Shaping a nanobody against a bacteriocin immunity protein

Our starting design is a nanobody that lies across a mostly helical face of a bacteriocin immunity protein from Streptococcus cuniculipharyngis. The structures are computed, and each change in binding is a prediction rather than a measurement.

Target sequence: MCLTIDKEDKLMTEQENIRQVLADPKVQAKPKLSQLFSVALTRLDTEQASQVMPSLMYDISLYLTLNHYTAPKSVLDFAQTYQKTYHQARGIGSALRMLAQSLTSLK

Starting nanobody, numbered sequentially rather than by an antibody scheme: QVQLVESGGGLVQAGGSLRLSCAASGSISPYYSSGWYRQAPGKQRELVAAIFGKSNTFYADSVKGRFTLSRDNAKNTVYLQMNSLKPEDTAVYYCNVYDGRQYWGQGTQVTVSS

Computed backbone of the complex, before any changes:
Amino acid sequence: MCLTIDKEDKLMTEQENIRQVLADPKVQAKPKLSQLFSVALTRLDTEQASQVMPSLMYDISLYLTLNHYTAPKSVLDFAQTYQKTYHQARGIGSALRMLAQSLTSLK
Amino acid sequence: QVQLVESGGGLVQAGGSLRLSCAASGSISPYYSSGWYRQAPGKQRELVAAIFGKSNTFYADSVKGRFTLSRDNAKNTVYLQMNSLKPEDTAVYYCNVYDGRQYWGQGTQVTVSS
Repeated sequence: MCLTIDKEDKLMTEQENIRQVLADPKVQAKPKLSQLFSVALTRLDTEQASQVMPSLMYDISLYLTLNHYTAPKSVLDFAQTYQKTYHQARGIGSALRMLAQSLTSLK
Repeated sequence: QVQLVESGGGLVQAGGSLRLSCAASGSISPYYSSGWYRQAPGKQRELVAAIFGKSNTFYADSVKGRFTLSRDNAKNTVYLQMNSLKPEDTAVYYCNVYDGRQYWGQGTQVTVSS
């Protein structure tokens, strides 16, 4: 499912995309990873996406780096969706590139 | 502007311990993320530990069980407790902080002799 635009011509908000990640059972099974998203969702109640999302994207980048560039698909799709829009740290692009290389090597 | 002051490095025998500190001066978001990186001569810089918020920590496999990252939000300081040090841990250690802008410390040398 596209995290930014779906077929019903509705742009999903950052909050809706975060809730989709939090609904993923593979994310729910990883409380420390889930916490990155739930903290961001709480911040969005009172702060703008332009303040919250770069921090979330940065945190995802560090998580990927420390977890062998492995994460549930919902997290990887989320990161790819927002990488260009909220690219405040160079690490997220590098982490996603390393993940692509790792998946290729596994085959 | 935020300044990072790293301290606590030095020379230690294998099996010993060191505690690194990274104090952030100035106004900083309470949601800042922090990481410790290290770089040995001739090697690429590597992230070894990260802390998000007060206590959500992640570690590289090479340091799990030996290093503990913690935060004192009242002092805006992150601590890396390094136990059971090995010669392979010898490196310059860099503190990194992100609160919407990225800040780096100057680096502190850790040398572990056999």

From CDR1, binder Y31 rests on target V39 and R43, while binder S33 touches target Y58 and hydrogen-bonds to target D59. The binder's framework L47 and CDR2 residues A50, F52 and F58 cover a greasy patch formed by target L36, L62, Y63 and L66. Binder N56 and T57 hydrogen-bond around target K32 and Q35, and CDR3 meets target P54, S55 and Y58.

Each round makes swaps in the reference, the best design so far, which is initially this one.

Is it true that S33H in CDR1 and T57K in CDR2 would leave binding unaffected? Prediction: no, binding would drop sharply. No dependable pose emerges. Histidine may be too bulky for serine's place beside target D59, and the lysine brings positive charge near target K32. Either could be responsible.

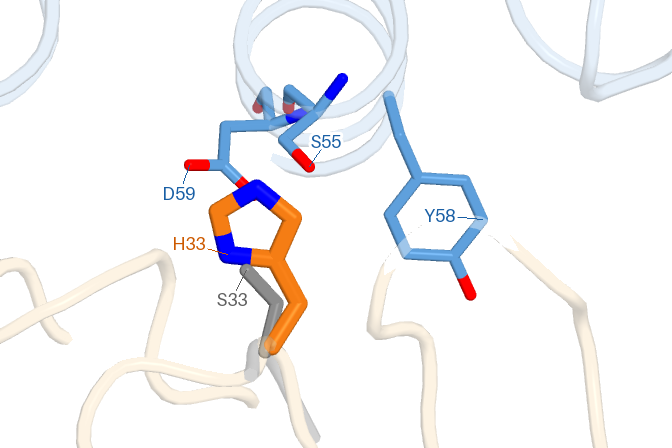
S33H overlaid on the reference pose near target S55, Y58 and D59, with the old side chain gray, the new one orange and target residues blue. Dashes in these pictures mark polar contacts in a single prediction; only those that persist from model to model count as bonds in the text.

Do F52Y and F58Y, both in CDR2, reduce how well the binder holds on? Prediction: yes, the hold is greatly reduced. The complex cannot be placed reliably. Each swap adds a hydroxyl to a ring on the greasy patch, and burying one without a partner can be costly, though we cannot tell which matters.

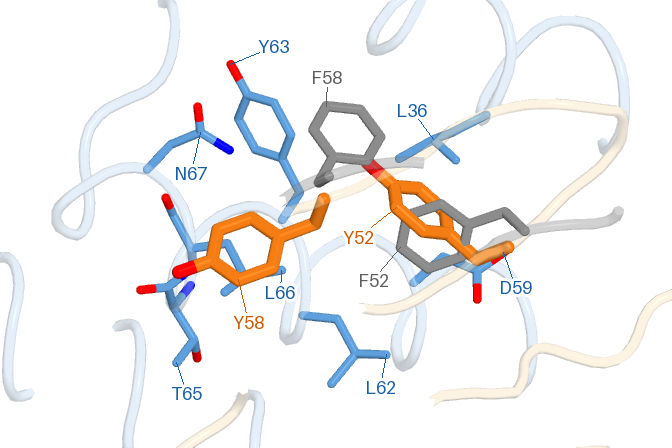
F52Y and F58Y overlaid on the reference pose near target L36, D59, L62, Y63 and L66.

Do Y31D, F58Y and N96D, one in each CDR, improve binding? Prediction: no, they make it much worse. The pose is uncertain. Besides repeating F58Y, this round removes the ring lying on target V39 and R43 and puts a charge on the residue that hydrogen-bonded to target Y58.

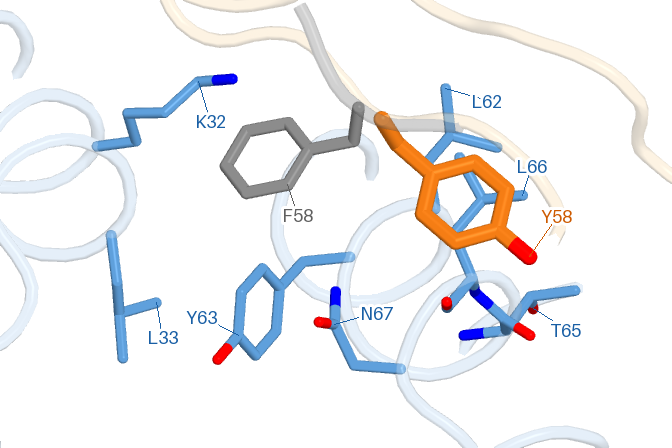
F58Y overlaid on the reference pose near target K32, Y63, L66 and N67.

What do Y98E and G100M in CDR3 do to the interaction? Prediction: they loosen it severely. No convincing arrangement is found. Glutamate is probably a poor substitute for a ring spread over target P54, S55 and Y58, and methionine adds bulk where glycine only grazed target S55.

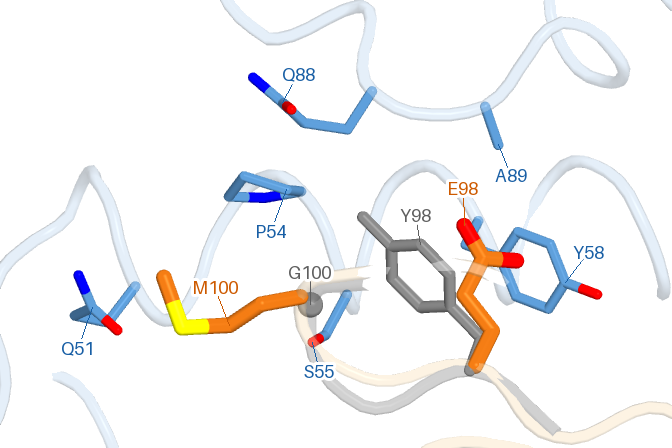
Y98E and G100M overlaid on the reference pose near target P54, S55 and Y58.

Would S29P, F58A and Q102E, in CDR1, CDR2 and CDR3 respectively, raise or lower binding? Prediction: neither, it would likely stay about the same. Binder positions 29 and 102 make little or no contact before or after. The alanine keeps target L66 but gives up target K32 and Y63, and binder F52 picks up the latter. The ring at binder position 58 seems dispensable, but the reference stands.

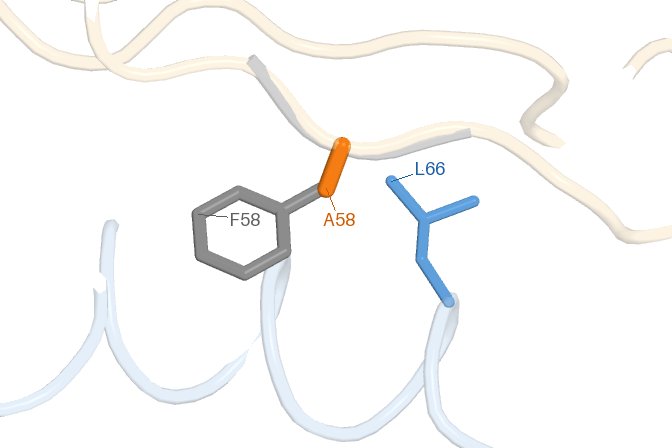
F58A beside target L66, with the old binder laid onto the new pose.

Do F52R and F58Y in CDR2 leave binding intact? Prediction: no, they impair it badly. There is no trustworthy pose. Arginine could in principle pair with target D59, but it puts charge where phenylalanine covered target L36 and L62. F58Y again clouds the blame.

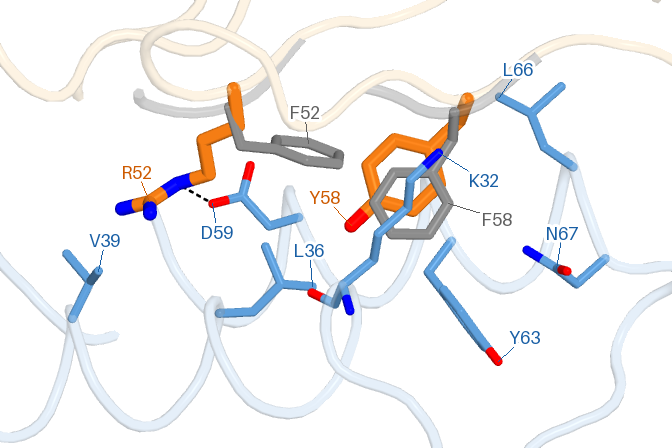
F52R and F58Y near target K32, L36, D59, Y63 and L66.

Is it true that F52H and N56Y in CDR2, with D99T in CDR3, would leave binding unaffected? Prediction: no, it would fall steeply. The binder's placement is unresolved. Histidine offers the patch a more polar ring, and tyrosine may not fit where asparagine bonded to target K32 and Q35. Binder D99 had only brushed target S55.

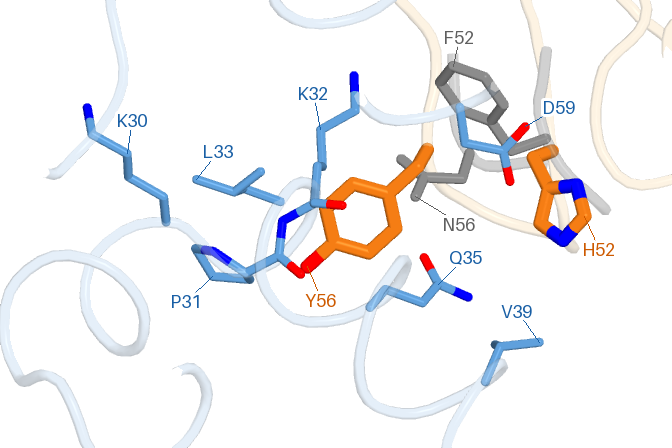
F52H and N56Y overlaid on the reference pose near target K32, Q35 and D59.

Do F52Y and N56S in CDR2 weaken the hold? Prediction: yes, it is far weaker. Both swaps look mild, adding a hydroxyl near target D59 and shortening the side chain at target K32 and Q35. Without a reliable pose, contacts cannot explain so large a loss.

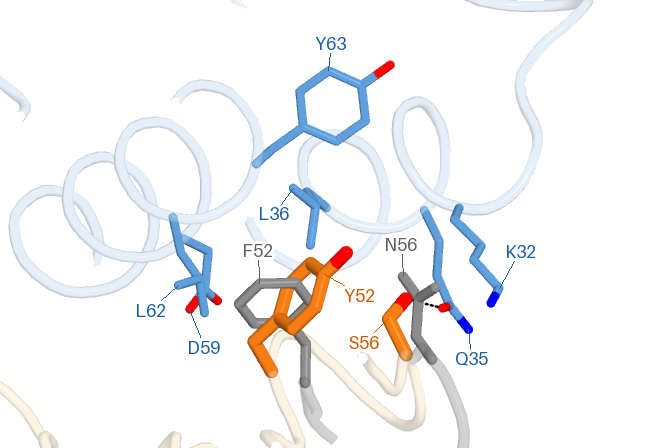
F52Y and N56S near target K32, Q35, L36, D59 and L62.

Does Y31F in CDR1, with T57G and F58V in CDR2, improve binding? Prediction: no, it makes binding worse. Binder F31 keeps target R43 but loses V39, and the valine loses target Y63. Glycine preserves the backbone bond to target K32, yet neighboring binder N56 loses its hydrogen bonds. Since alanine was tolerated at position 58, a more flexible loop may matter more than the missing ring.

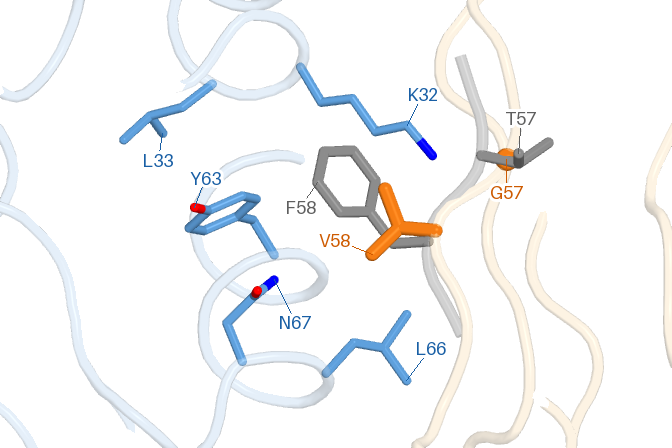
F58V and T57G near target K32, Y63 and L66.

What do F52N and N56W in CDR2 do to the interaction? Prediction: they loosen it greatly. The new asparagine hydrogen-bonds to target D59 but leaves target L36 and L62, and binder S33 loses its own bond to that aspartate. Tryptophan rests against target K32 and Q35 without the old hydrogen bonds. One new polar contact apparently cannot repay these losses.

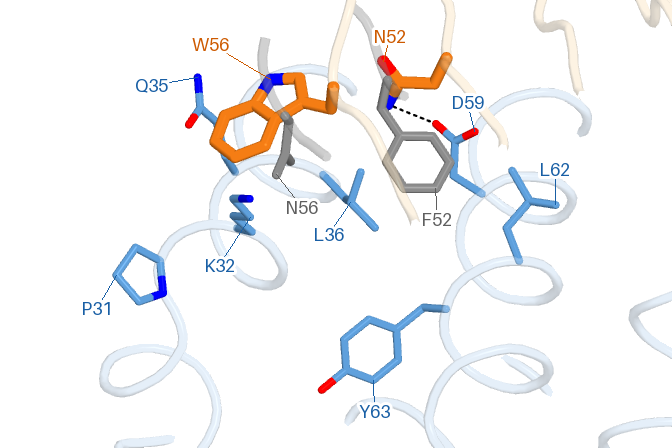
N56W and F52N near target K32, Q35, L36, D59 and L62.

Would F52L and G53Y in CDR2 be expected to raise or lower binding? Prediction: raise it, most likely. Leucine stays on target L36 and D59, though it no longer reaches L62. The tyrosine lands on target V39, where glycine made no lasting contact, and binder F58 gains target L36. Covering more nonpolar surface plausibly explains the gain. This becomes the reference.

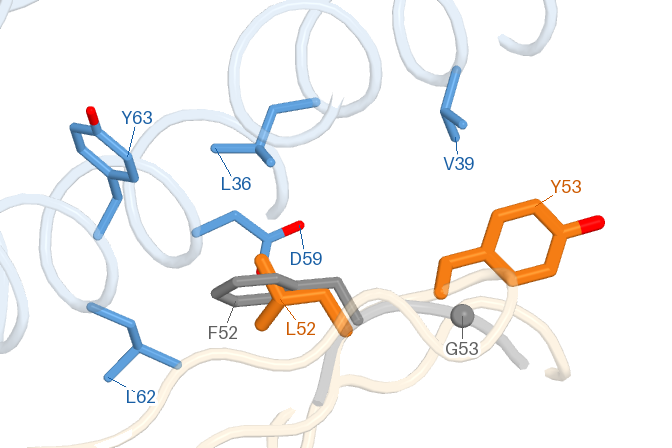
F52L and G53Y near target L36, V39, D59 and L62.

Do L52Y, S55G and F58D in CDR2 leave binding intact? Prediction: yes, and they improve it. Binder Y52 adds target L62 and Y63 to leucine's contacts, while the glycine merely skims target Q35. The aspartate keeps target L66, forms a salt bridge with target K32 and hydrogen-bonds to target N67. Binder Y53 gains target R43 as binder Y31 leaves it, and its backbone bonds to target D59.

Tyrosine at 52 appeared in two earlier losses, so its value seems to depend on its neighbors. Perhaps a smaller residue at binder position 58 makes room for it. All three swaps enter the reference.

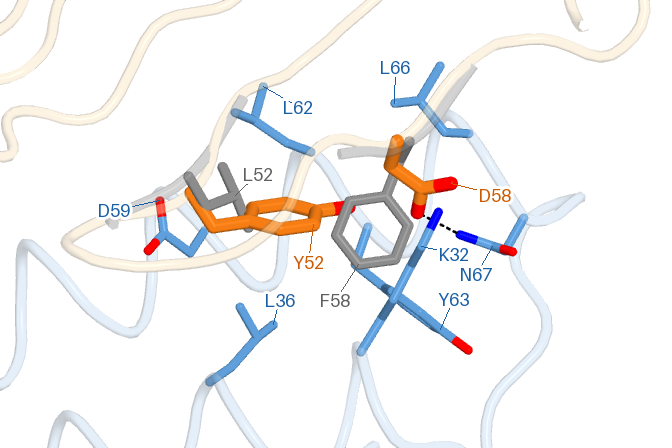
L52Y and F58D near target K32, L36, L62, Y63 and N67.

Is it true that Y53S in CDR2 and Y98F in CDR3 would leave binding unaffected? Prediction: no, it would drop. Phenylalanine retains the old ring's contacts and adds target A89. Serine gains a bond to target D59 but abandons target V39 and R43. Although binder K54 and Y31 step in there, the lost ring is the likelier cause.

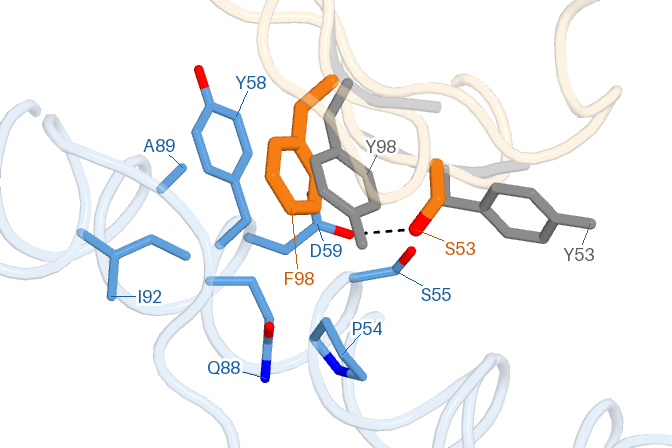
Y98F and Y53S near target P54, S55, Y58 and D59.

Do A50T, N56R and D58N in CDR2 reduce the hold? Prediction: yes, drastically. No credible pose remains. Threonine may crowd target L62, arginine replaces the hydrogen-bonding partner of target Q35, and asparagine cannot form the salt bridge. The last two swaps make the loop more positive, which probably suits target K32 poorly.

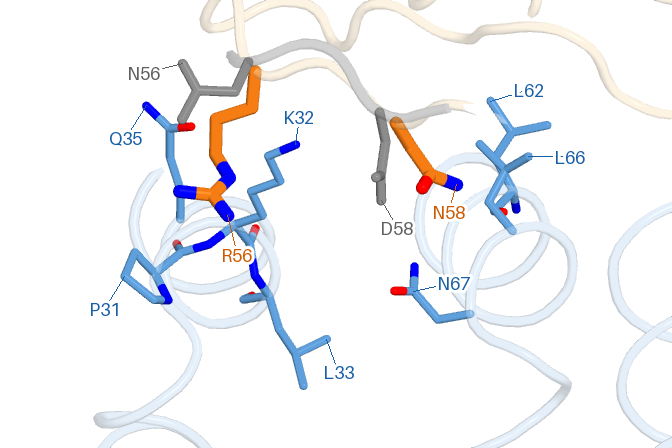
N56R and D58N overlaid on the reference pose near target K32, Q35, L66 and N67.

Does Y53F in CDR2, with Y98N and Q102M in CDR3, improve binding? Prediction: no, it worsens it. Binder F53 keeps target V39 but loses R43 and the backbone bond to target D59. The asparagine keeps only target Y58, which methionine touches just as glutamine did. Thinner coverage at both sites probably outweighs a new bond from binder Y37 to target Y58.

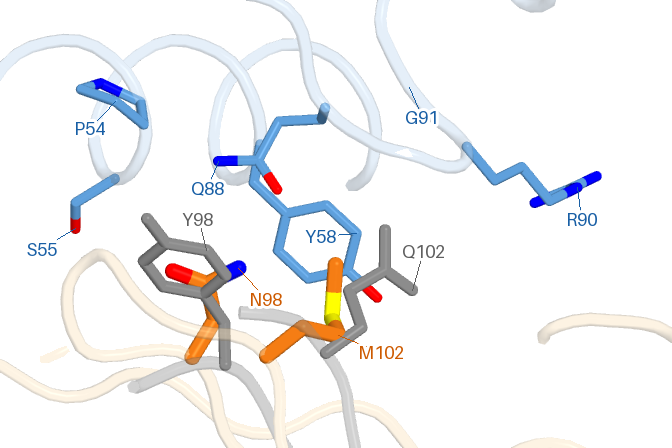
Y98N and Q102M near target P54, S55 and Y58.

What do A50N and N56L in CDR2, with Y98T in CDR3, do to the interaction? Prediction: they loosen it. The binder shifts, its N50 scarcely reaches target L62, and its Y52 slips off target D59 and L62. Leucine trades the bond to target Q35 for packing, and threonine gives up target P54 and S55. The shift makes individual blame uncertain.

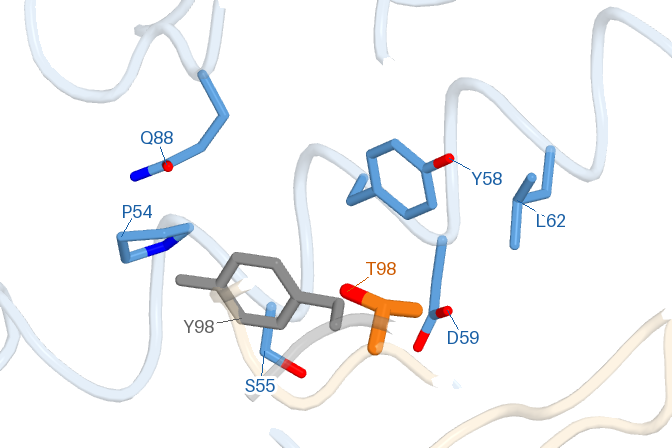
Y98T near target P54, S55 and Y58.

Would S34A, N56S and Q102E, one in each CDR, raise or lower binding? Prediction: neither, it would likely be unchanged. Binder position 34 is marginal either way, and glutamate only lightens the contact with target Y58. The new serine still hydrogen-bonds to target Q35, suggesting that a small polar residue suffices here. We keep the reference.

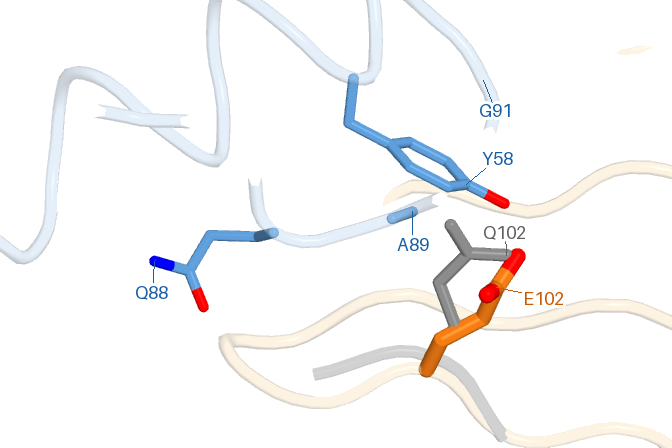
Q102E near target Y58, A89 and G91.

Do S34L in CDR1, D58Y in CDR2 and Y98F in CDR3 leave binding intact? Prediction: no, they impair it severely. The pose cannot be trusted. Binder F98 kept its contacts earlier, so suspicion falls on leucine crowding target Y58 and L62, or on tyrosine removing the salt bridge to target K32.

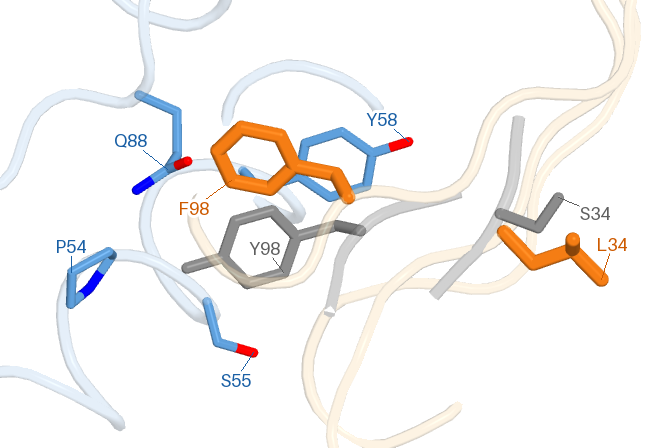
Y98F and S34L overlaid on the reference pose near target P54, S55 and Y58.

The best design overall is therefore the reference from round twelve, carrying F52Y, G53Y, S55G and F58D. It has a confidently modelled interface and is predicted to bind far better than the start.

Final nanobody: QVQLVESGGGLVQAGGSLRLSCAASGSISPYYSSGWYRQAPGKQRELVAAIYYKGNTDYADSVKGRFTLSRDNAKNTVYLQMNSLKPEDTAVYYCNVYDGRQYWGQGTQVTVSS

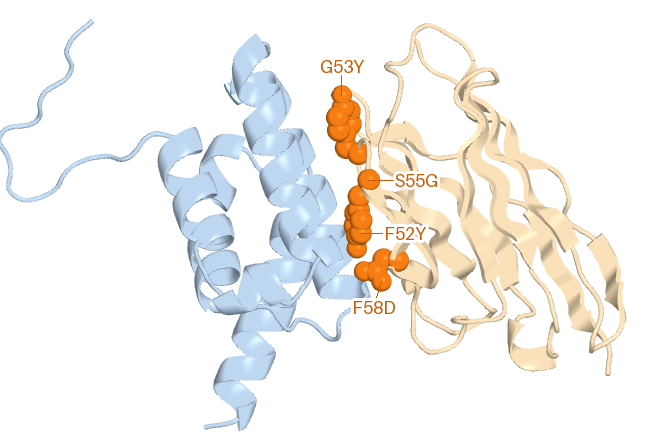
The final complex, with the target pale blue, the binder pale orange and side chains that differ from the start as orange spheres.

So what does this target want? The predictions favor a nonpolar center, with binder L47 and a small A50 on target L62 and a large, mostly hydrophobic residue at binder position 52. Tyrosine serves there in the company of Y53, G55 and D58. They also favor rings on the flanks, with binder Y53 over target V39 and R43 and binder Y98 over target P54, S55 and Y58.

Among polar contacts, they favor aspartate at binder position 58 for target K32 and N67, and asparagine or serine at 56 for target Q35. Binder S33, D61 and N96 supply hydrogen bonds to target D59, H68 and Y58 respectively.

They disfavor tyrosine at binder position 58, strongly polar residues at 52, bulk at 33, 34, 50 or 56, added positive charge near target K32, and removal of either flanking ring. Every swap came with others, so these preferences remain inferences from combinations.